Nanobody design against a bacterial CRM domain

A methionine sits at the centre of this site, a flexible, greasy side chain on a helix otherwise rich in charged and polar residues. The target is a bacterial CRM domain-containing protein, and the binder is a nanobody. All structures and binding effects here are computed, not measured.

Target sequence: MPLTPKQKQTLKAQAHALHPIVLIGNNGFTDNVKKEIETGLEAHELIKIRMQQTDRESRKETFKMICDTVHAEAIQLVGKVGILYRESARKNKVKK

Starting nanobody: QVQLVESGGGLVQAGGSLRLSCAASGRTFSKYIMAWFRQAPGKEREFVAAVSRNGVKVYADSVKGRFTISRDNAKNTVFLQMNSLKPEDTAVYYCAAIDPDYSFLSTDRYRYWGQGTQVTVSS

Computed backbone of the complex, before any changes:
């Protein structure tokens, strides 16, 4: 289900206190990075990642490709930090 | 406004290699995410690999480590280097282009498609 603007705003607030759990370094969006992100989303649903790329347009494009790849909602991208959300299959008992 | 033409397909034995090329007409090539899809008889068209405008590459799990996508924006060409080919790689391979505002996995959002090139891998 697509997120409403209100749902995204709530998730942004919840993400404020999170620490990045995945670092995307010089090698970029590798298979190992993808697996780390998948694990984080399944465990926590809402995660923060950090990208080391210096170019803003490259970070935006990389973040979009990541979110698309893992089927996650792009909640926020601020500087080098991206926030993404995906419902966990194990927690998918929420109605509506 | 964009025409895509694949080449490089053929018959190859398992373990072999092929390099597919996709030539795009027009100078708008650099605006798109470029992708390869494949379709075996009786199966749905499936995603193989994509490369973003700035060079981010994504692969289907079934081809990781064996296939490499690349693009040359100066020549308006995208490539698929296929190594360690298996019989299950047998399919028609399509080059396709999508607006980066859409998910590259949304097959229905790909606006431009090539005619396809046959790859046949014999055991």

Numbering is sequential along each chain and follows no antibody scheme. The nanobody's CDR2 and CDR3 loops meet the helix around that methionine, the target's Met65. Mutations are always in the binder, and the starting design is the first running best.

The first trial is Asn54→Asp + Phe104→Thr. In CDR2, Asn54 hydrogen-bonds to the target's Ser58 and Glu61, while Phe104 in CDR3 lies against its Met65, Asp68 and Thr69. The modelled interaction gets much weaker, with no reliable pose. An acid beside Glu61 and the loss of a broad ring are both plausible causes.

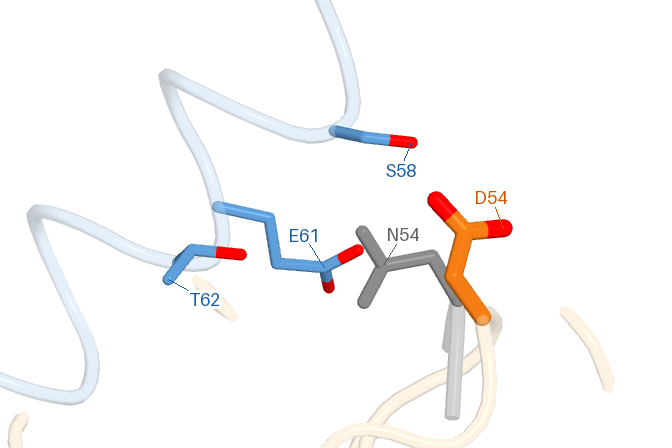
Asn54→Asp overlaid on the earlier pose, with the old side chain gray, the new one orange and the target's Ser58, Glu61 and Thr62 blue. In every panel, a dashed line is a polar contact in that particular model; the text goes by what most predictions agree on, which may be fewer bonds.

Next comes Pro100→Ala + Phe104→His, both in CDR3. Pro100 makes a backbone hydrogen bond to the target's Lys64, and Phe104 covers the Met65 patch. The predicted effect is strongly negative, and the model cannot place the binder with confidence. Histidine keeps a ring but is more polar, which may suit methionine poorly.

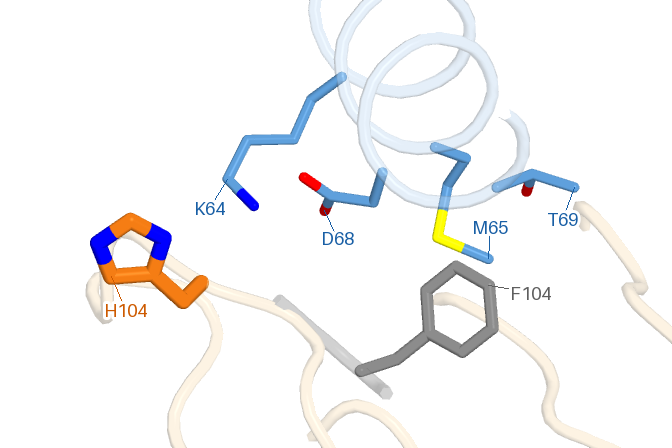
Phe104→His overlaid on the earlier pose, near the target's Lys64, Met65, Asp68 and Thr69.

Asn54→Ser + Val58→Leu + Pro100→Met alters the contacts with the target's Glu61 and Lys64, along with a CDR2 valine that rests on its Phe29 and Met65. This variant is predicted to bind far more weakly. Its pose is too uncertain to assign blame.

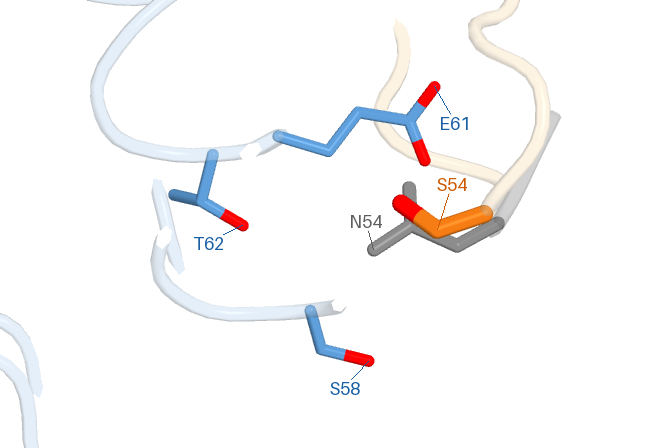
Asn54→Ser overlaid on the earlier pose, beside the target's Ser58, Glu61 and Thr62.

Asn54→Val + Pro100→Gln again replaces the residues bonded to the target's Ser58, Glu61 and Lys64. The modelled interaction weakens sharply, leaving no dependable pose. Valine has no side-chain hydrogen-bonding group, a possible cost in such polar surroundings.

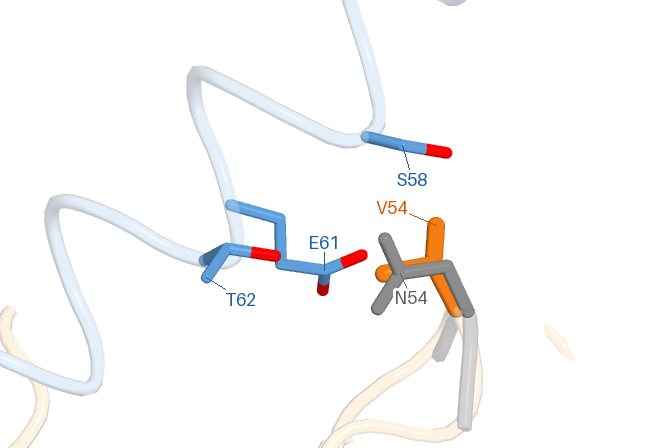
Asn54→Val overlaid on the earlier pose, with the target's Ser58, Glu61 and Thr62.

In Ile33→Pro + Ser103→Ala, the CDR1 isoleucine only grazes the target's Met65, and the CDR3 serine sits against its Asp68. The predicted effect is large and negative, and the placement is uncertain. Proline may distort the backbone, while alanine offers the aspartate no polar partner.

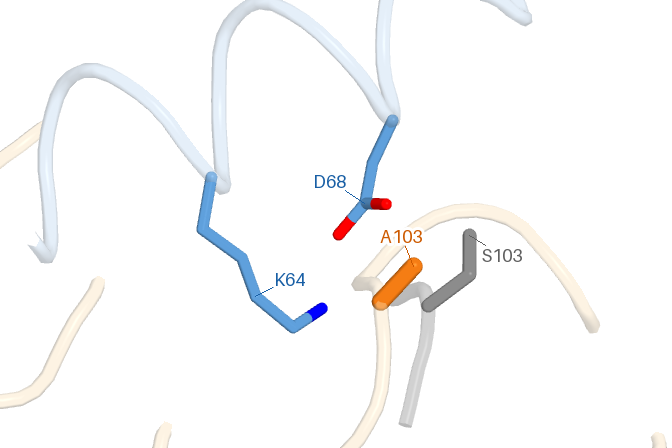
Ser103→Ala overlaid on the earlier pose, near the target's Lys64 and Asp68.

Asn54→Lys + Pro100→Asp puts charges at the positions touching the target's Glu61 and Lys64. The binder is predicted to bind much more weakly, without a trustworthy pose. Each new charge is opposite to its target neighbour, so charge matching alone seems insufficient.

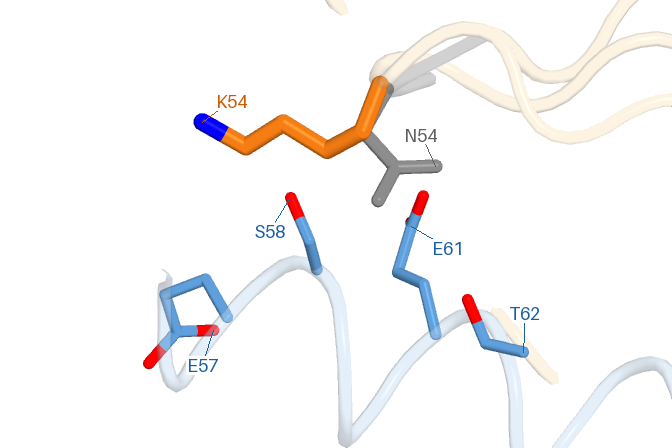
Asn54→Lys with the target's Glu57, Ser58, Glu61 and Thr62.

Ser103→Asn + Leu105→Ile changes the contact with the target's Asp68 and a CDR3 leucine that brushes its Asp68, Thr69 and His71. The modelled interaction gets weaker. The pose is unreliable, so contacts cannot explain why these conservative changes lose ground.

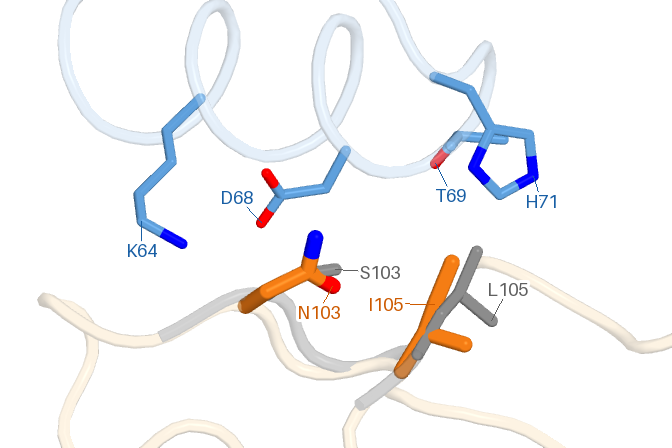
Leu105→Ile and Ser103→Asn with the target's Lys64, Asp68, Thr69 and His71.

Pro100→Ile + Ser103→Ile replaces the residues meeting the target's Lys64 and Asp68. Predicted binding is far weaker, and no convincing pose emerges. Side chains that branch close to the backbone may fit this loop badly.

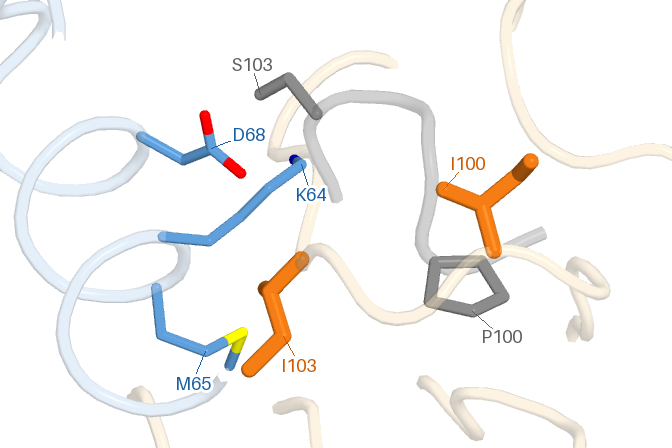
Ser103→Ile and Pro100→Ile overlaid on the earlier pose, by the target's Lys64, Met65 and Asp68.

The next trial is Ser52→Thr + Arg53→His + Phe104→His. In CDR2, Ser52 nestles against the target's Glu61 and Met65, and Arg53 forms a salt bridge with Glu61; Phe104 also touches Met65. The predicted effect is strongly negative, with the binding position unresolved. Crowding at 52 or a more polar ring at 104 could contribute.

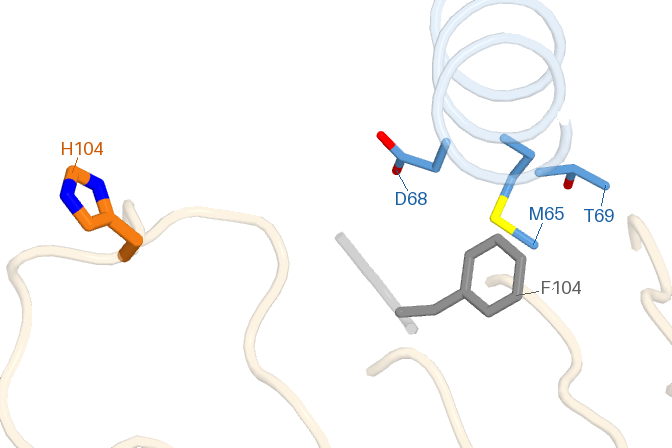
Phe104→His overlaid on the earlier pose, against the target's Met65, Asp68 and Thr69.

Val56→Met + Ser103→Lys changes a CDR2 valine lying on the target's Thr62 and Met65, and the serine beside its Asp68. The modelled interaction gets stronger, and this becomes the running best. Met56 keeps the valine's contacts and also reaches the target's Phe29 and Ile66, suggesting that a longer, flexible side chain fills this hydrophobic patch better. Lys103 rests on Asp68 without a salt bridge. Elsewhere, the binder's Ile33 closes onto Met65, while its Asn54 loses contact with Glu61. The two mutations cannot be credited separately.

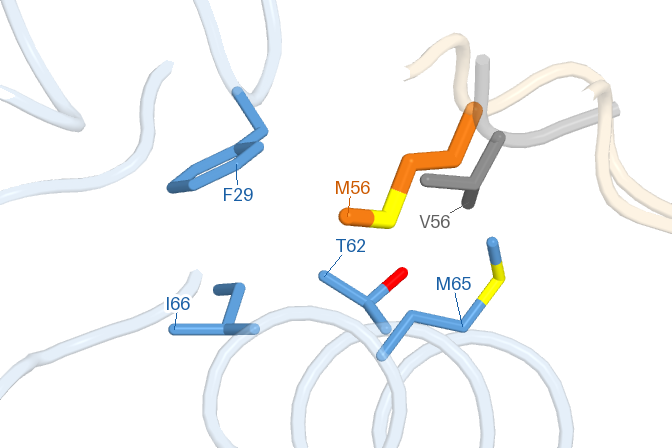
Val56→Met with the target's Phe29, Thr62, Met65 and Ile66.

On that background comes Val58→Ile + Pro100→Phe + Lys103→Asn. Here Val58 touches the target's Thr69, Pro100 only skims its Glu61 and Lys64, and Lys103 lies on its Asp68. The variant is predicted to bind much more tightly, and all these mutations carry forward. Ile58 meets the target's Phe29, and Asn103 stays against Asp68. Phe100 presses on Glu61 and Lys64, with a backbone hydrogen bond to the latter. Its ring probably benefits from the hydrocarbon stems of those charged side chains, though its share of the gain is unknown. The binder's framework Asp61 loses a salt bridge to the target's Lys34. Asn103 also featured in an earlier losing pair, so context seems to matter.

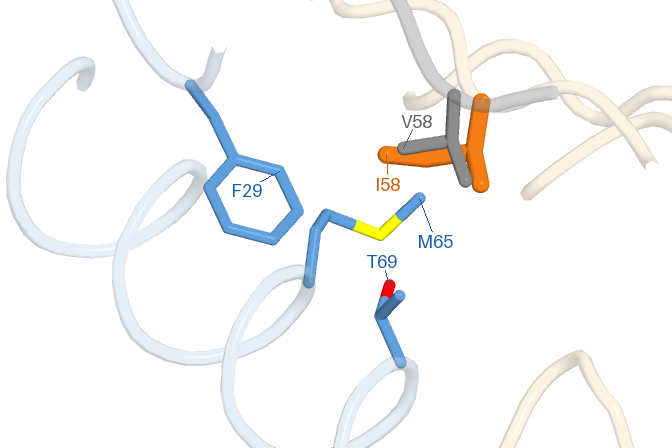
Val58→Ile with the target's Phe29, Met65 and Thr69.

Ser52→Arg + Phe100→Leu replaces the serine tucked against the target's Glu61 and Met65, and the ring on its Glu61 and Lys64. The modelled interaction becomes far weaker, with no secure pose. Arginine may be too bulky for the serine's space, despite the acid nearby.

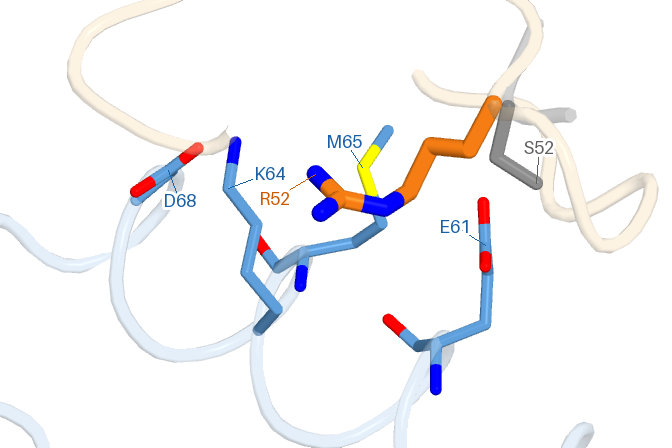
Ser52→Arg overlaid on the earlier pose, among the target's Glu61, Lys64, Met65 and Asp68.

Arg53→Thr + Phe100→Tyr + Tyr102→Ala changes the salt bridge to the target's Glu61, the neighbouring ring, and a CDR3 tyrosine with a backbone hydrogen bond to its Lys64. The predicted effect is large and negative. Thr53 hydrogen-bonds to Glu61 in place of the salt bridge, and Ala102 keeps the backbone bond. Tyr100, however, hardly reaches Glu61 or Lys64, and the binder's Phe104 loses its hold on the target's Thr69 and its backbone bond to Asp68. A loosened CDR3 is a likely explanation.

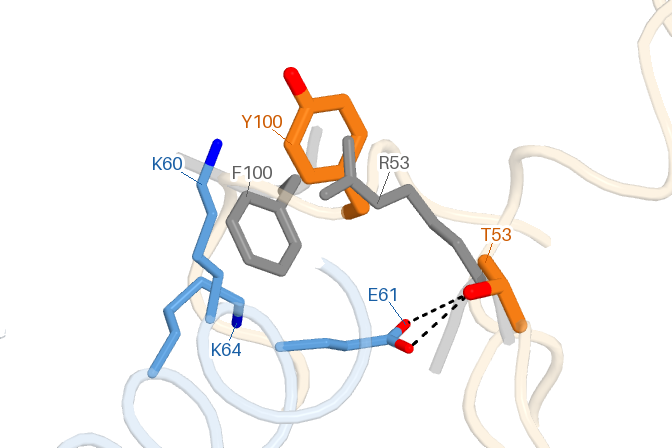
Phe100→Tyr and Arg53→Thr with the target's Lys60, Glu61 and Lys64.

In Ser52→Thr + Ile58→Val + Leu105→Val, the old residues touch the target's Glu61 and Met65, its Phe29, and its Thr69, respectively. The binder is predicted to bind far more weakly and cannot be placed reliably. Shortening the hydrophobic side chains may leave gaps, and threonine may crowd position 52.

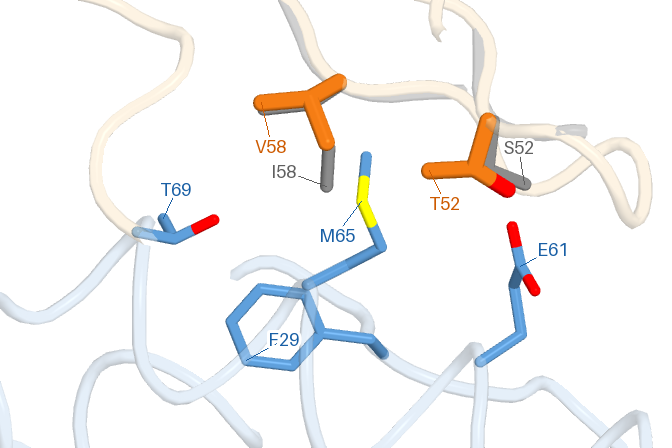
Ile58→Val and Ser52→Thr overlaid on the earlier pose, with the target's Phe29, Glu61, Met65 and Thr69.

Phe100→Leu + Tyr102→Leu replaces both aromatic residues whose backbones bond to the target's Lys64. The modelled interaction gets weaker. The backbone bonds survive, but Leu100 packs only against the target's Glu61, and the binder's Phe104 again loses its Thr69 contact and its bond to Asp68. The binder's Asn54 gains hydrogen bonds, which apparently do not make up for the poorer CDR3 fit.

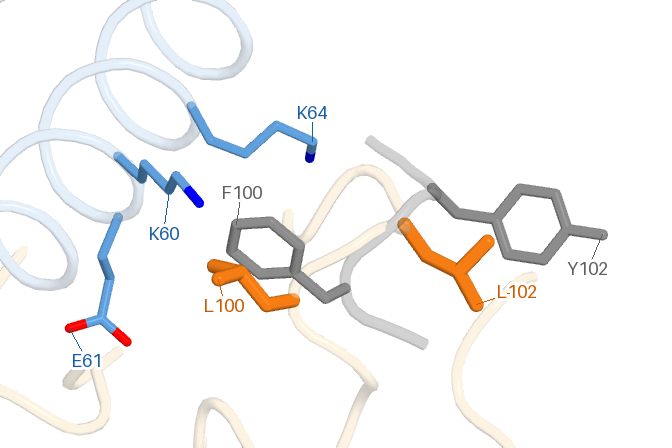
Phe100→Leu and Tyr102→Leu with the target's Lys60, Glu61 and Lys64.

Arg53→Tyr + Asn54→Arg changes the arginine salt-bridged to the target's Glu61 and the asparagine resting on that same glutamate. The predicted effect is positive, making this the running best. Tyr53 scarcely touches Glu61, while Arg54 lies along the target's Glu57 and Glu61 and makes a backbone hydrogen bond to Glu61. A long, positive side chain may suit this acidic stretch, although it forms no salt bridge, and lysine here belonged to a losing pair in another background. The gain comes despite lost packing on the target's Thr69 and between the binder's Ser52 and Met65.

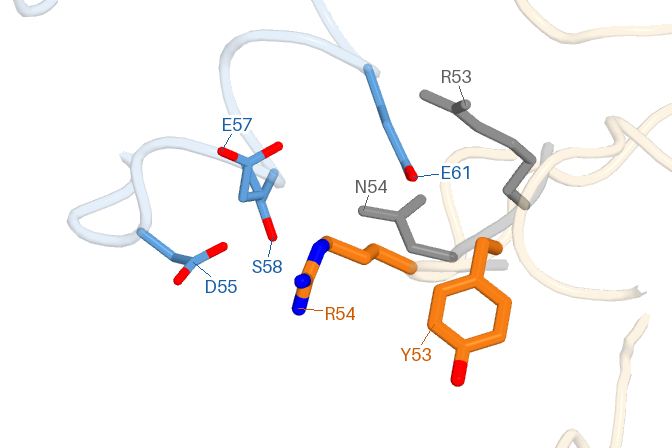
Asn54→Arg and Arg53→Tyr with the target's Asp55, Glu57, Ser58 and Glu61.

Ser52→Lys + Phe100→Asn + Leu105→Phe replaces a serine now hydrogen-bonded to the target's Glu61, the ring on its Glu61 and Lys64, and a leucine at the edge near its His71. Predicted binding is much weaker, and the pose is uncertain. Extra bulk at 52 and the missing ring at 100 are both suspects.

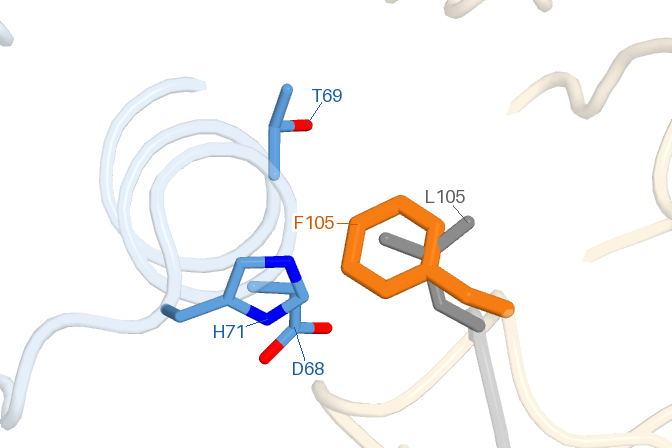
Leu105→Phe overlaid on the earlier pose, near the target's Asp68, Thr69 and His71.

The best design overall differs from the start by Arg53→Tyr + Asn54→Arg + Val56→Met + Val58→Ile + Pro100→Phe + Ser103→Asn. It is predicted to bind far more tightly, with a confidently modelled interface.

Final nanobody: QVQLVESGGGLVQAGGSLRLSCAASGRTFSKYIMAWFRQAPGKEREFVAAVSYRGMKIYADSVKGRFTISRDNAKNTVFLQMNSLKPEDTAVYYCAAIDFDYNFLSTDRYRYWGQGTQVTVSS

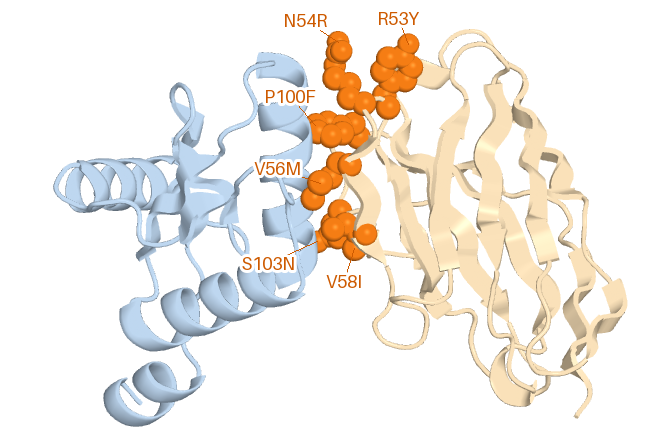
The final complex, with the target pale blue, the binder pale orange and the side chains that differ from the start as orange spheres.

The predictions favor hydrophobic cover for the target's Met65 and Phe29, supplied by the binder's Ile33, Met56, Ile58 and Phe104. Around the target's Glu57 and Glu61, they favor a small serine at binder position 52 and a long arginine at 54, with no salt bridge needed from 53. In CDR3, they favor phenylalanine at 100 across the target's Glu61 and Lys64, a polar residue at 103 beside its Asp68, and backbone hydrogen bonds from 100, 102 and 104. The binder's framework Lys64 adds a salt bridge to the target's Asp31.

Every variant that enlarges Ser52, replaces Phe104 or Leu105, or gives up Phe100 or Tyr102 is predicted to bind more weakly, so these changes are best avoided, as is relying on opposite charges alone. Because all mutations come in combinations, these preferences remain inferences about each position.